Mutating a minibinder against methanogenesis marker protein 7

The target is methanogenesis marker protein 7 from Methanobacterium, possibly a single domain of it.

Target sequence: MYKIFVFNGGVYRFEELEEFVEDSGGLILRRDDFHVSRGVYFISQEVHVVIIMPEEAVHDLNLLATEIKGDIELIEVDYEDKINLVSLLPIYNILSRKGNWTSIQTIEEILECPCVDGVCQEFEKTSCIDDIKKTLEALSRMEIAESRVKDGNDEFRLKPDE

Starting binder: SSLHRLRFKLLMKILYLGSQVNQALKNIGSPTVLSDLEIDEKQLEEIQKTIEENKISKEIIEMFEEVRKEFDKVAALAQ

The two are predicted to dock like this:
Amino acid sequence: MYKIFVFNGGVYRFEELEEFVEDSGGLILRRDDFHVSRGVYFISQEVHVVIIMPEEAVHDLNLLATEIKGDIELIEVDYEDKINLVSLLPIYNILSRKGNWTSIQTIEEILECPCVDGVCQEFEKTSCIDDIKKTLEALSRMEIAESRVKDGNDEFRLKPDE
Amino acid sequence: SSLHRLRFKLLMKILYLGSQVNQALKNIGSPTVLSDLEIDEKQLEEIQKTIEENKISKEIIEMFEEVRKEFDKVAALAQ
């Protein structure tokens, strides 16, 4: 399951946090840089960074954030807005790890429901499958993925570079 | 080397920023909000007007301007 966080800290070793987020299948969604005056002769550069990443990596994220003199805070986002963010990234990561044509059924088998707070557990399983197909079709329209029909089955992959 | 990754990062940034802008638009009762996956210039212009006609926080205005900038990057990648 994927969650959204804010990192607050300085630039000290921040590239290590960036790399950890990317290596864990996460993304940086926004970065705000600003300067904080600590006196007449001291200006420090600070960052506020919005991160989405797998819940499984959060403990290590917290340890790294603390090591680099920052902190991590969980963001609560409205369900309607959050479901789009937490659905797209897992599907993208599955396609990336597979590396080639993948059926919707294979994606469903790998993908645990991306719902937060157990909301998807209250829904019918067919609603999750419909969301997966809609997501894959949207990624295809945006030329992030491409689709084909093979032996009557819809398959998807990340669009190769030219 | 992966155009799909760049496009996907831009999409995710747009969706996050758009969700924040949409929450503010809903709070003031705006009839127009950003679409999740079908943003176009007409929406952006209508929301710009709504923001100018209302007292929207500087933070939300900055997020909306960032959505416009990222949307322009997506359009540039299509060329």

The structures and binding effects described here, however plausible, are computed rather than measured.

Phe8→Tyr + Leu11→Pro, within the binder's contact region, is predicted to disfavor binding strongly. In the starting design, our first incumbent, Phe8 on helix 1 sits among the target's Leu27, Leu88, Leu89, Tyr92, Leu139 and Ile144, and Leu11 lies against Met142 and Ile144. The variant cannot be placed reliably. Proline may break the helix, and a hydroxyl may suit this greasy pocket poorly.

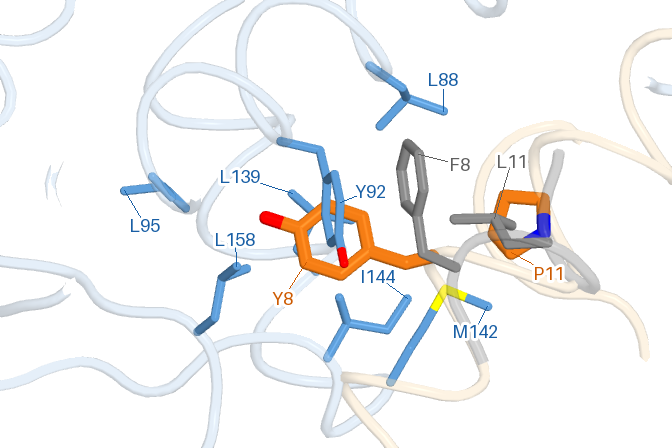
Phe8→Tyr + Leu11→Pro laid onto the incumbent's pose near target Leu88, Tyr92 and Met142, with old side chains gray, new ones orange and target residues blue. Throughout, dashed lines are the polar contacts of just the one model drawn; some don't hold up in repeat predictions, and the text doesn't count them.

The variant Arg7→Lys + Phe8→Glu + Lys9→His + Leu17→Phe gives a large predicted affinity loss. Originally, Arg7 and Lys9 form salt bridges to target Glu143 and Glu22, and Leu17 touches Arg30. No dependable pose emerges. I suspect the carboxylate at the hydrophobic position 8, though four simultaneous mutations leave that open.

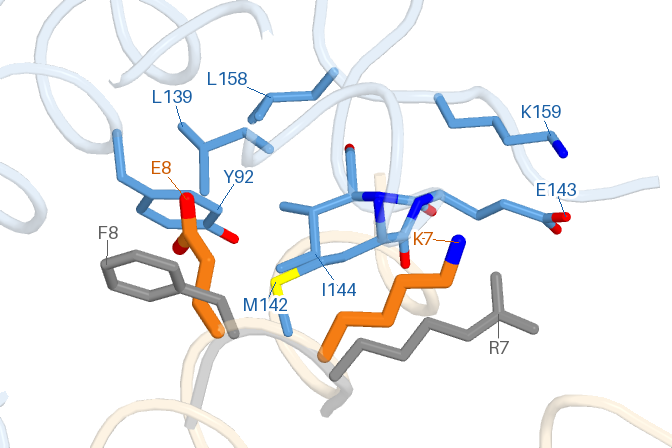
Phe8→Glu + Arg7→Lys overlaid on the incumbent's pose, with target Tyr92, Glu143 and Ile144.

The expected effect of Leu3→Glu + Lys9→Met + Leu11→Lys + Glu62→Lys on affinity is about nil, and the incumbent stays. Glu3 retains the backbone hydrogen bond to target Asp161, which needs no particular side chain. Met9 keeps Leu27 but forfeits the Glu22 bridge, and Lys11 keeps only Met142. On helix 3, Lys62 gains a bridge to Asp32 but approaches the like-charged Arg30. Gains and losses may cancel.

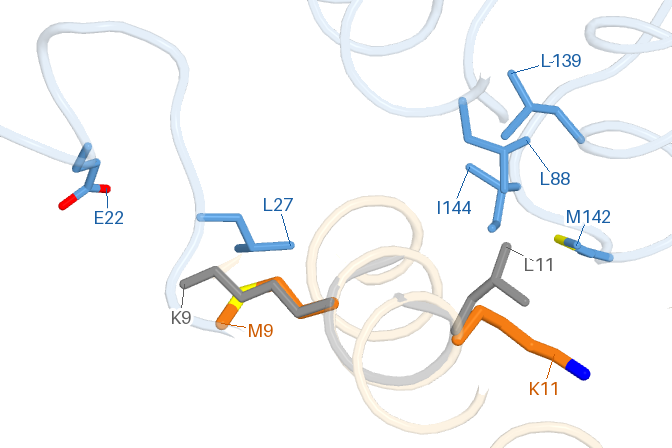
Leu11→Lys + Lys9→Met, with target Glu22, Leu27 and Met142.

Lys9→Arg + Tyr16→Ile is a large regression from the incumbent in predicted binding. Arg9 preserves the Glu22 bridge but leaves Leu27. Tyr16, on helix 1, spans the target's Leu29, Arg30, Val50 and Leu85, whereas Ile16 reaches only the two leucines. A short, branched side chain probably underfills this site.

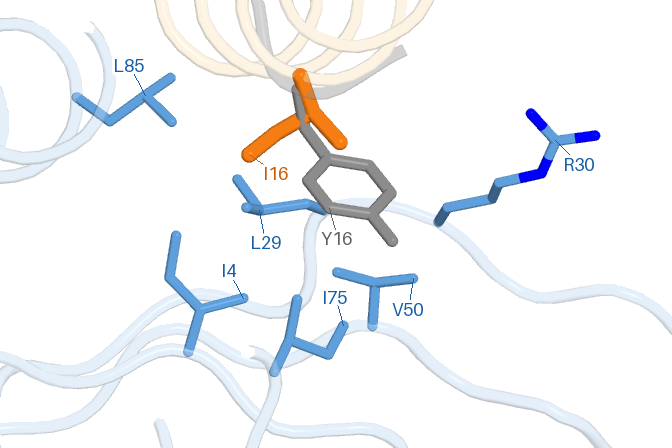
Tyr16→Ile, with target Leu29, Arg30, Val50 and Leu85.

Arg5→Tyr + Tyr16→Met, at the binding surface, disfavors binding in the prediction. Tyr5 trades a salt bridge with target Glu22 for packing against Tyr92, and Lys9 loses its Glu22 bridge too. Flexible Met16 reaches Val50, as isoleucine does not, which may explain the milder setback, but it still misses Arg30.

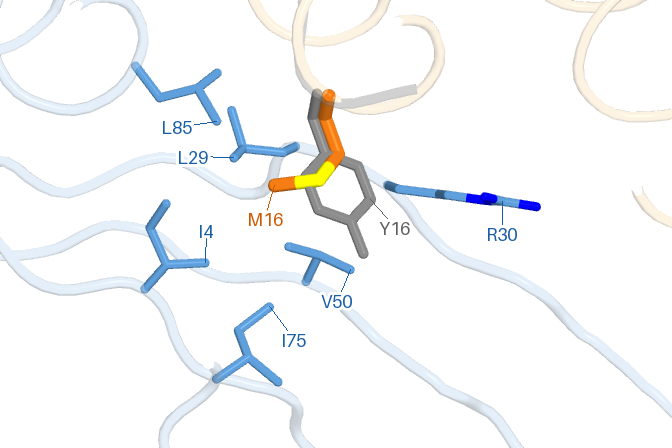
Tyr16→Met, with target Leu29, Arg30 and Val50.

With Leu15→Ile + Ile39→Leu, the variant shows a predicted affinity gain and becomes the incumbent, carrying both mutations forward. Ile15, on helix 1, keeps leucine's contact with target Leu85 and adds Asn84. Position 39, on helix 2, has no persistent target contact before or after. Branching may improve the fit at 15, but leucine's greater helix propensity could also help at 39.

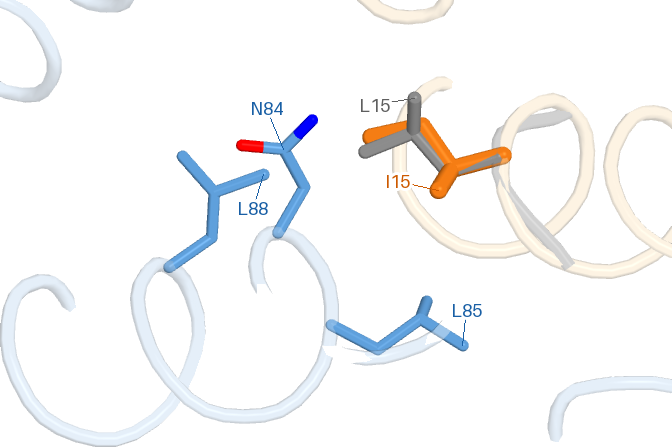
Leu15→Ile, with target Asn84, Leu85 and Leu88.

The computed effect of Ile15→Leu + Tyr16→Phe on affinity is strongly detrimental. The reversion at 15 gives up target Asn84, while Phe16 holds Leu29, Val50 and Leu85 but loses Arg30. Since the drop exceeds the preceding gain, I infer that tyrosine's hydroxyl matters, perhaps by extending the ring's reach toward the arginine.

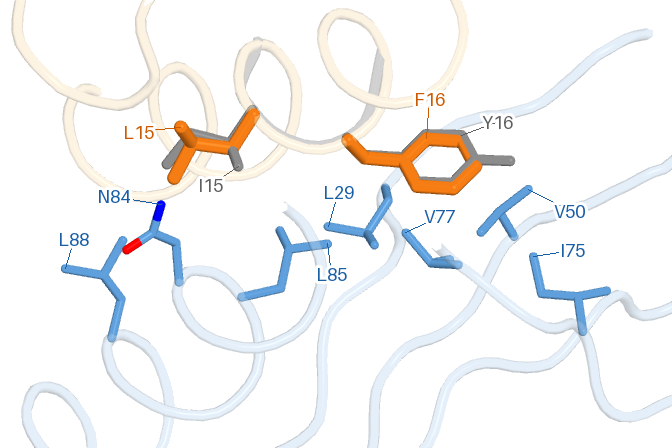
Tyr16→Phe + Ile15→Leu, with target Leu29, Val50, Asn84 and Leu85.

Arg5→Ser + Phe8→Tyr + Leu11→Glu + Glu66→Leu falls far behind the incumbent in predicted binding. It removes the side chains that bridge to target Glu22 and Arg30, from positions 5 and 66, and makes two hydrophobic contact residues more polar. Without a trustworthy pose, the causes cannot be separated.

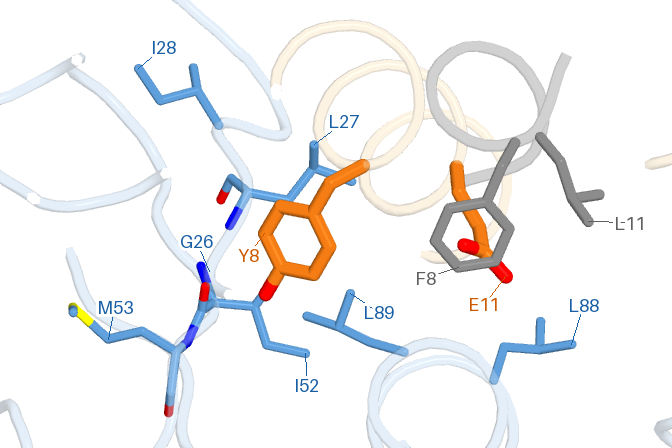
Phe8→Tyr + Leu11→Glu laid onto the incumbent's pose, with target Leu27, Leu88 and Leu89.

Ser1→His + Leu11→Val + Met12→Leu + Leu17→Glu, along the binding face, is modelled as strongly disfavoring binding. Residue 1 still only grazes target Asp161, and Glu17 turns packing against Arg30 into a salt bridge. However, Val11 loses Ile144, and the pose shifts. Met12, central on helix 1, reaches Leu27, Leu29, Ile52, Leu85 and Leu88, while Leu12 misses Ile52 and Leu85. The shorter side chains probably loosen the hydrophobic seam.

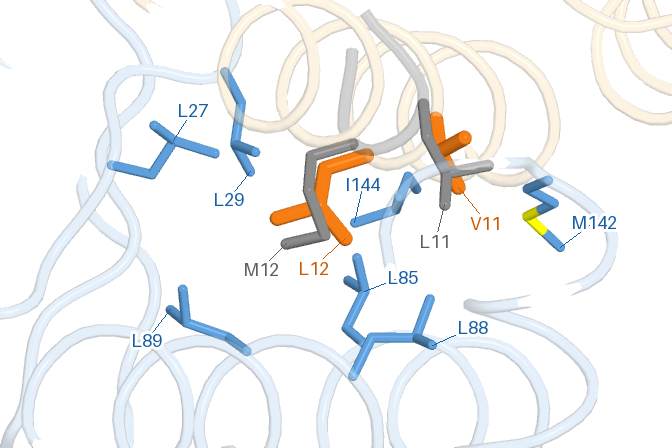
Met12→Leu + Leu11→Val, with target Leu27, Leu29, Leu85 and Ile144.

The variant Phe8→Trp + Leu11→Met suffers a large loss of predicted affinity. Both residues remain hydrophobic, yet no convincing complex results. The pocket lined by target Leu88, Leu89 and Tyr92 may be too tight for an indole, although Met11 could contribute.

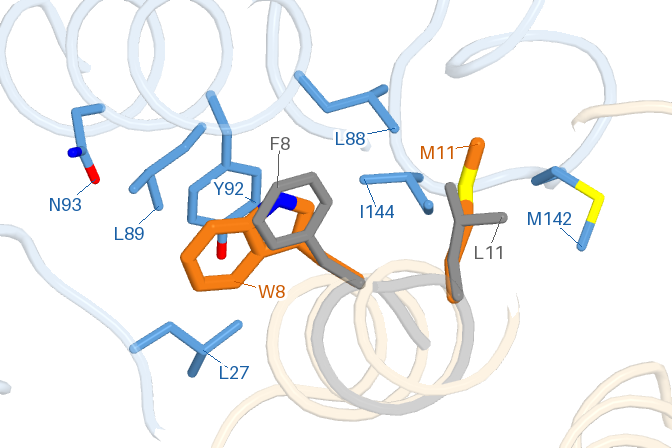
Phe8→Trp + Leu11→Met overlaid on the incumbent's pose, with target Leu88, Tyr92 and Met142.

For Phe8→Ala + Tyr16→Phe, the expected effect on affinity is severely detrimental. Ala8 touches only target Tyr92, abandoning Leu88, Leu89, Leu139 and Ile144, and Phe16 again loses Arg30. A largely emptied pocket presumably compounds the missing hydroxyl.

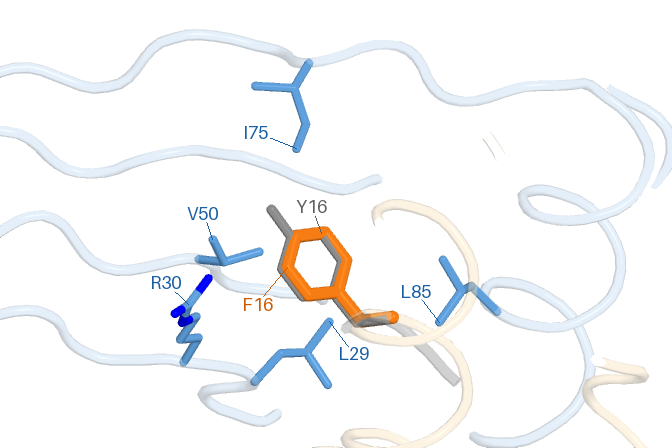
Tyr16→Phe, with target Leu29, Arg30 and Val50.

Ser1→Thr + Leu11→Tyr is a step back from the incumbent in predicted binding. Thr1 loses a marginal contact with target Asp161, and Tyr11 covers Met142 and Ile144 just as leucine does. Farther along helix 1, Lys26 loses its bridge to Asp81. The local contacts do not really explain the decline.

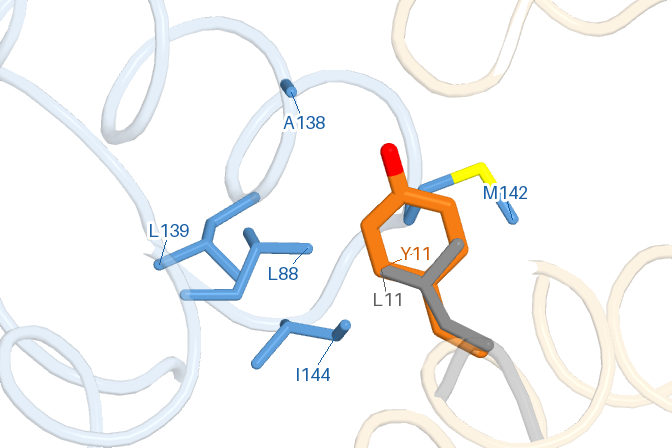
Leu11→Tyr, with target Leu88, Met142 and Ile144.

Phe8→Ile + Lys9→Phe, within the binding region, is predicted to weigh heavily against binding. Ile8 retains target Leu89, Tyr92 and Ile144 but not Leu88 or Leu139. Phe9 keeps Leu27 without the Glu22 bridge. The binder's Arg5 also lets go of Glu22, and His4 loses its hydrogen bond to Tyr92, so this end of helix 1 appears less well seated.

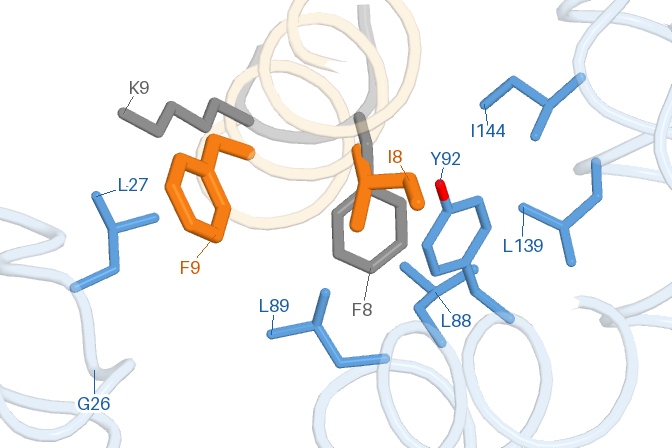
Phe8→Ile + Lys9→Phe, with target Leu27, Leu88, Tyr92 and Leu139.

The variant Arg7→Ala + Asp40→Asn + Thr50→Ile + Glu59→Ala brings a predicted affinity gain, and all four mutations pass into the new incumbent. Ala7 keeps target Ile144 but surrenders arginine's salt bridge and hydrogen bond to Glu143. Two positions without steady contacts now engage: Asn40 on helix 2 hydrogen-bonds to Arg30, and Ala59 on helix 3 rests against Met142. Ile50 stays clear of the target.

The binder's Ser57 also gains a hydrogen bond to the Met142 backbone and Gln43 meets Arg30, while Tyr16 loses Leu85 and Asp36 its hydrogen bond to Asn84. Trimming two long, charged side chains may let the binder settle closer around Met142, but no mutation can be credited alone.

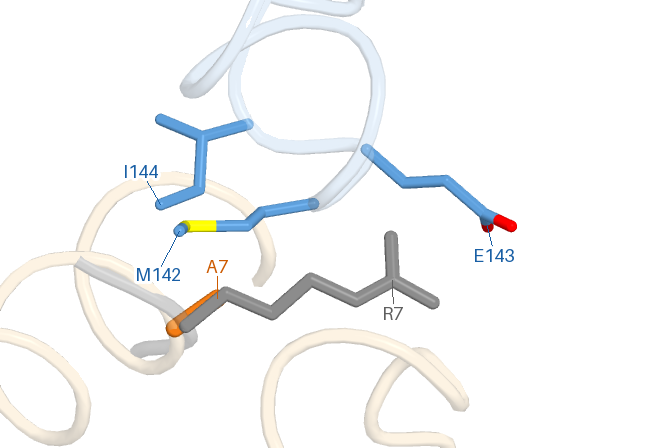
Arg7→Ala, with target Met142, Glu143 and Ile144.

The predicted effect of Lys13→Asp + Tyr16→His + Ser57→Met + Ile60→Gln on affinity is very damaging. In the incumbent, Lys13 and Tyr16 cover target Leu29, while Ser57, in a loop, and Ile60, on helix 3, flank Met142. The variant has no reliable pose, plausibly because it removes nonpolar surface at both patches along with the serine hydroxyl.

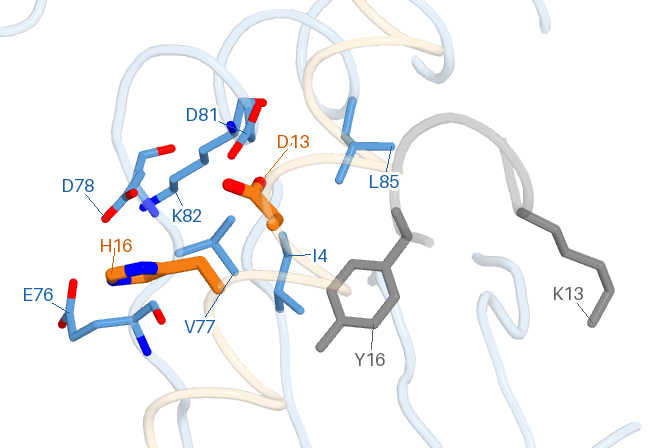
Tyr16→His + Lys13→Asp laid onto the incumbent's pose, with target Asp78, Asp81 and Leu85.

Phe8→Glu + Met12→Trp + Ser19→Asp + Gln20→Arg marks a steep regression from the incumbent in computed binding. The binder's Ser19 lies against target Asp81 and Gln20 just brushes Arg30, so both replacements invite like-charge repulsion. Glu8 would bury a charge, and Trp12 may crowd methionine's niche. The placement is too uncertain to choose among these explanations.

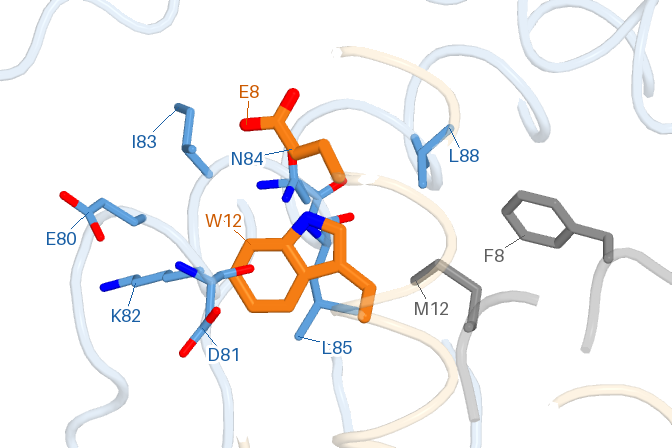
Met12→Trp + Phe8→Glu overlaid on the incumbent's pose, with target Asp81, Leu85 and Leu88.

The best design overall combines Arg7→Ala + Leu15→Ile + Ile39→Leu + Asp40→Asn + Thr50→Ile + Glu59→Ala. Its predicted binding is far better than the starting design's, and its interface is modelled with confidence.

Final binder: SSLHRLAFKLLMKIIYLGSQVNQALKNIGSPTVLSDLELNEKQLEEIQKIIEENKISKAIIEMFEEVRKEFDKVAALAQ

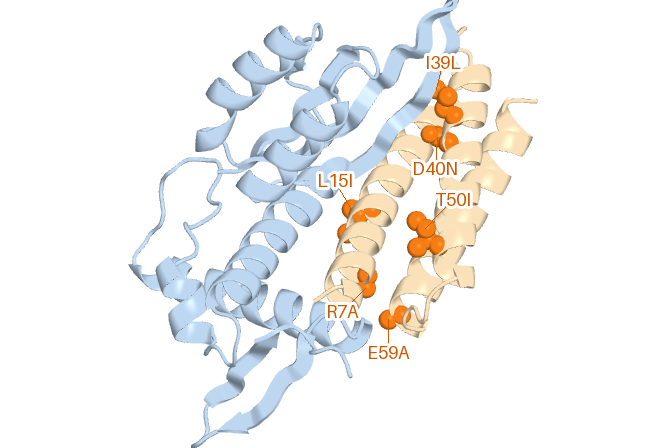
The whole final complex, with the target pale blue, the binder pale orange and side chains that differ from the start as orange spheres.

For this target, the predictions favor a closely fitted hydrophobic face on helix 1. They favor phenylalanine at binder position 8 for the pocket around target Leu88, Tyr92 and Leu139, a long, flexible methionine at 12 to reach Ile52 and Leu85, and tyrosine at 16 to span Leu29, Val50 and Arg30. Every variant altering one of these three fares worse, though always with other mutations present. Leucine at 11 and isoleucine at 15 complete the face, with lysine at 11 tolerated in one combination.

Around that core, the favored design offers His4 to target Tyr92, and basic residues at 5, 9 and 26 to Glu22 and Asp78. It meets Arg30 with neutral, polar Asn40 and Gln43, sets Leu39 against Asp32 and Phe34, and surrounds Met142 with Ser57, Ala59, Ile60 and Met63. Salt bridges seem more negotiable than core packing, since the one from position 7 disappears in an improved variant. The predictions argue against proline within helix 1, charge or altered size at 8, shorter or bulkier residues at 12, and losing the tyrosine hydroxyl at 16.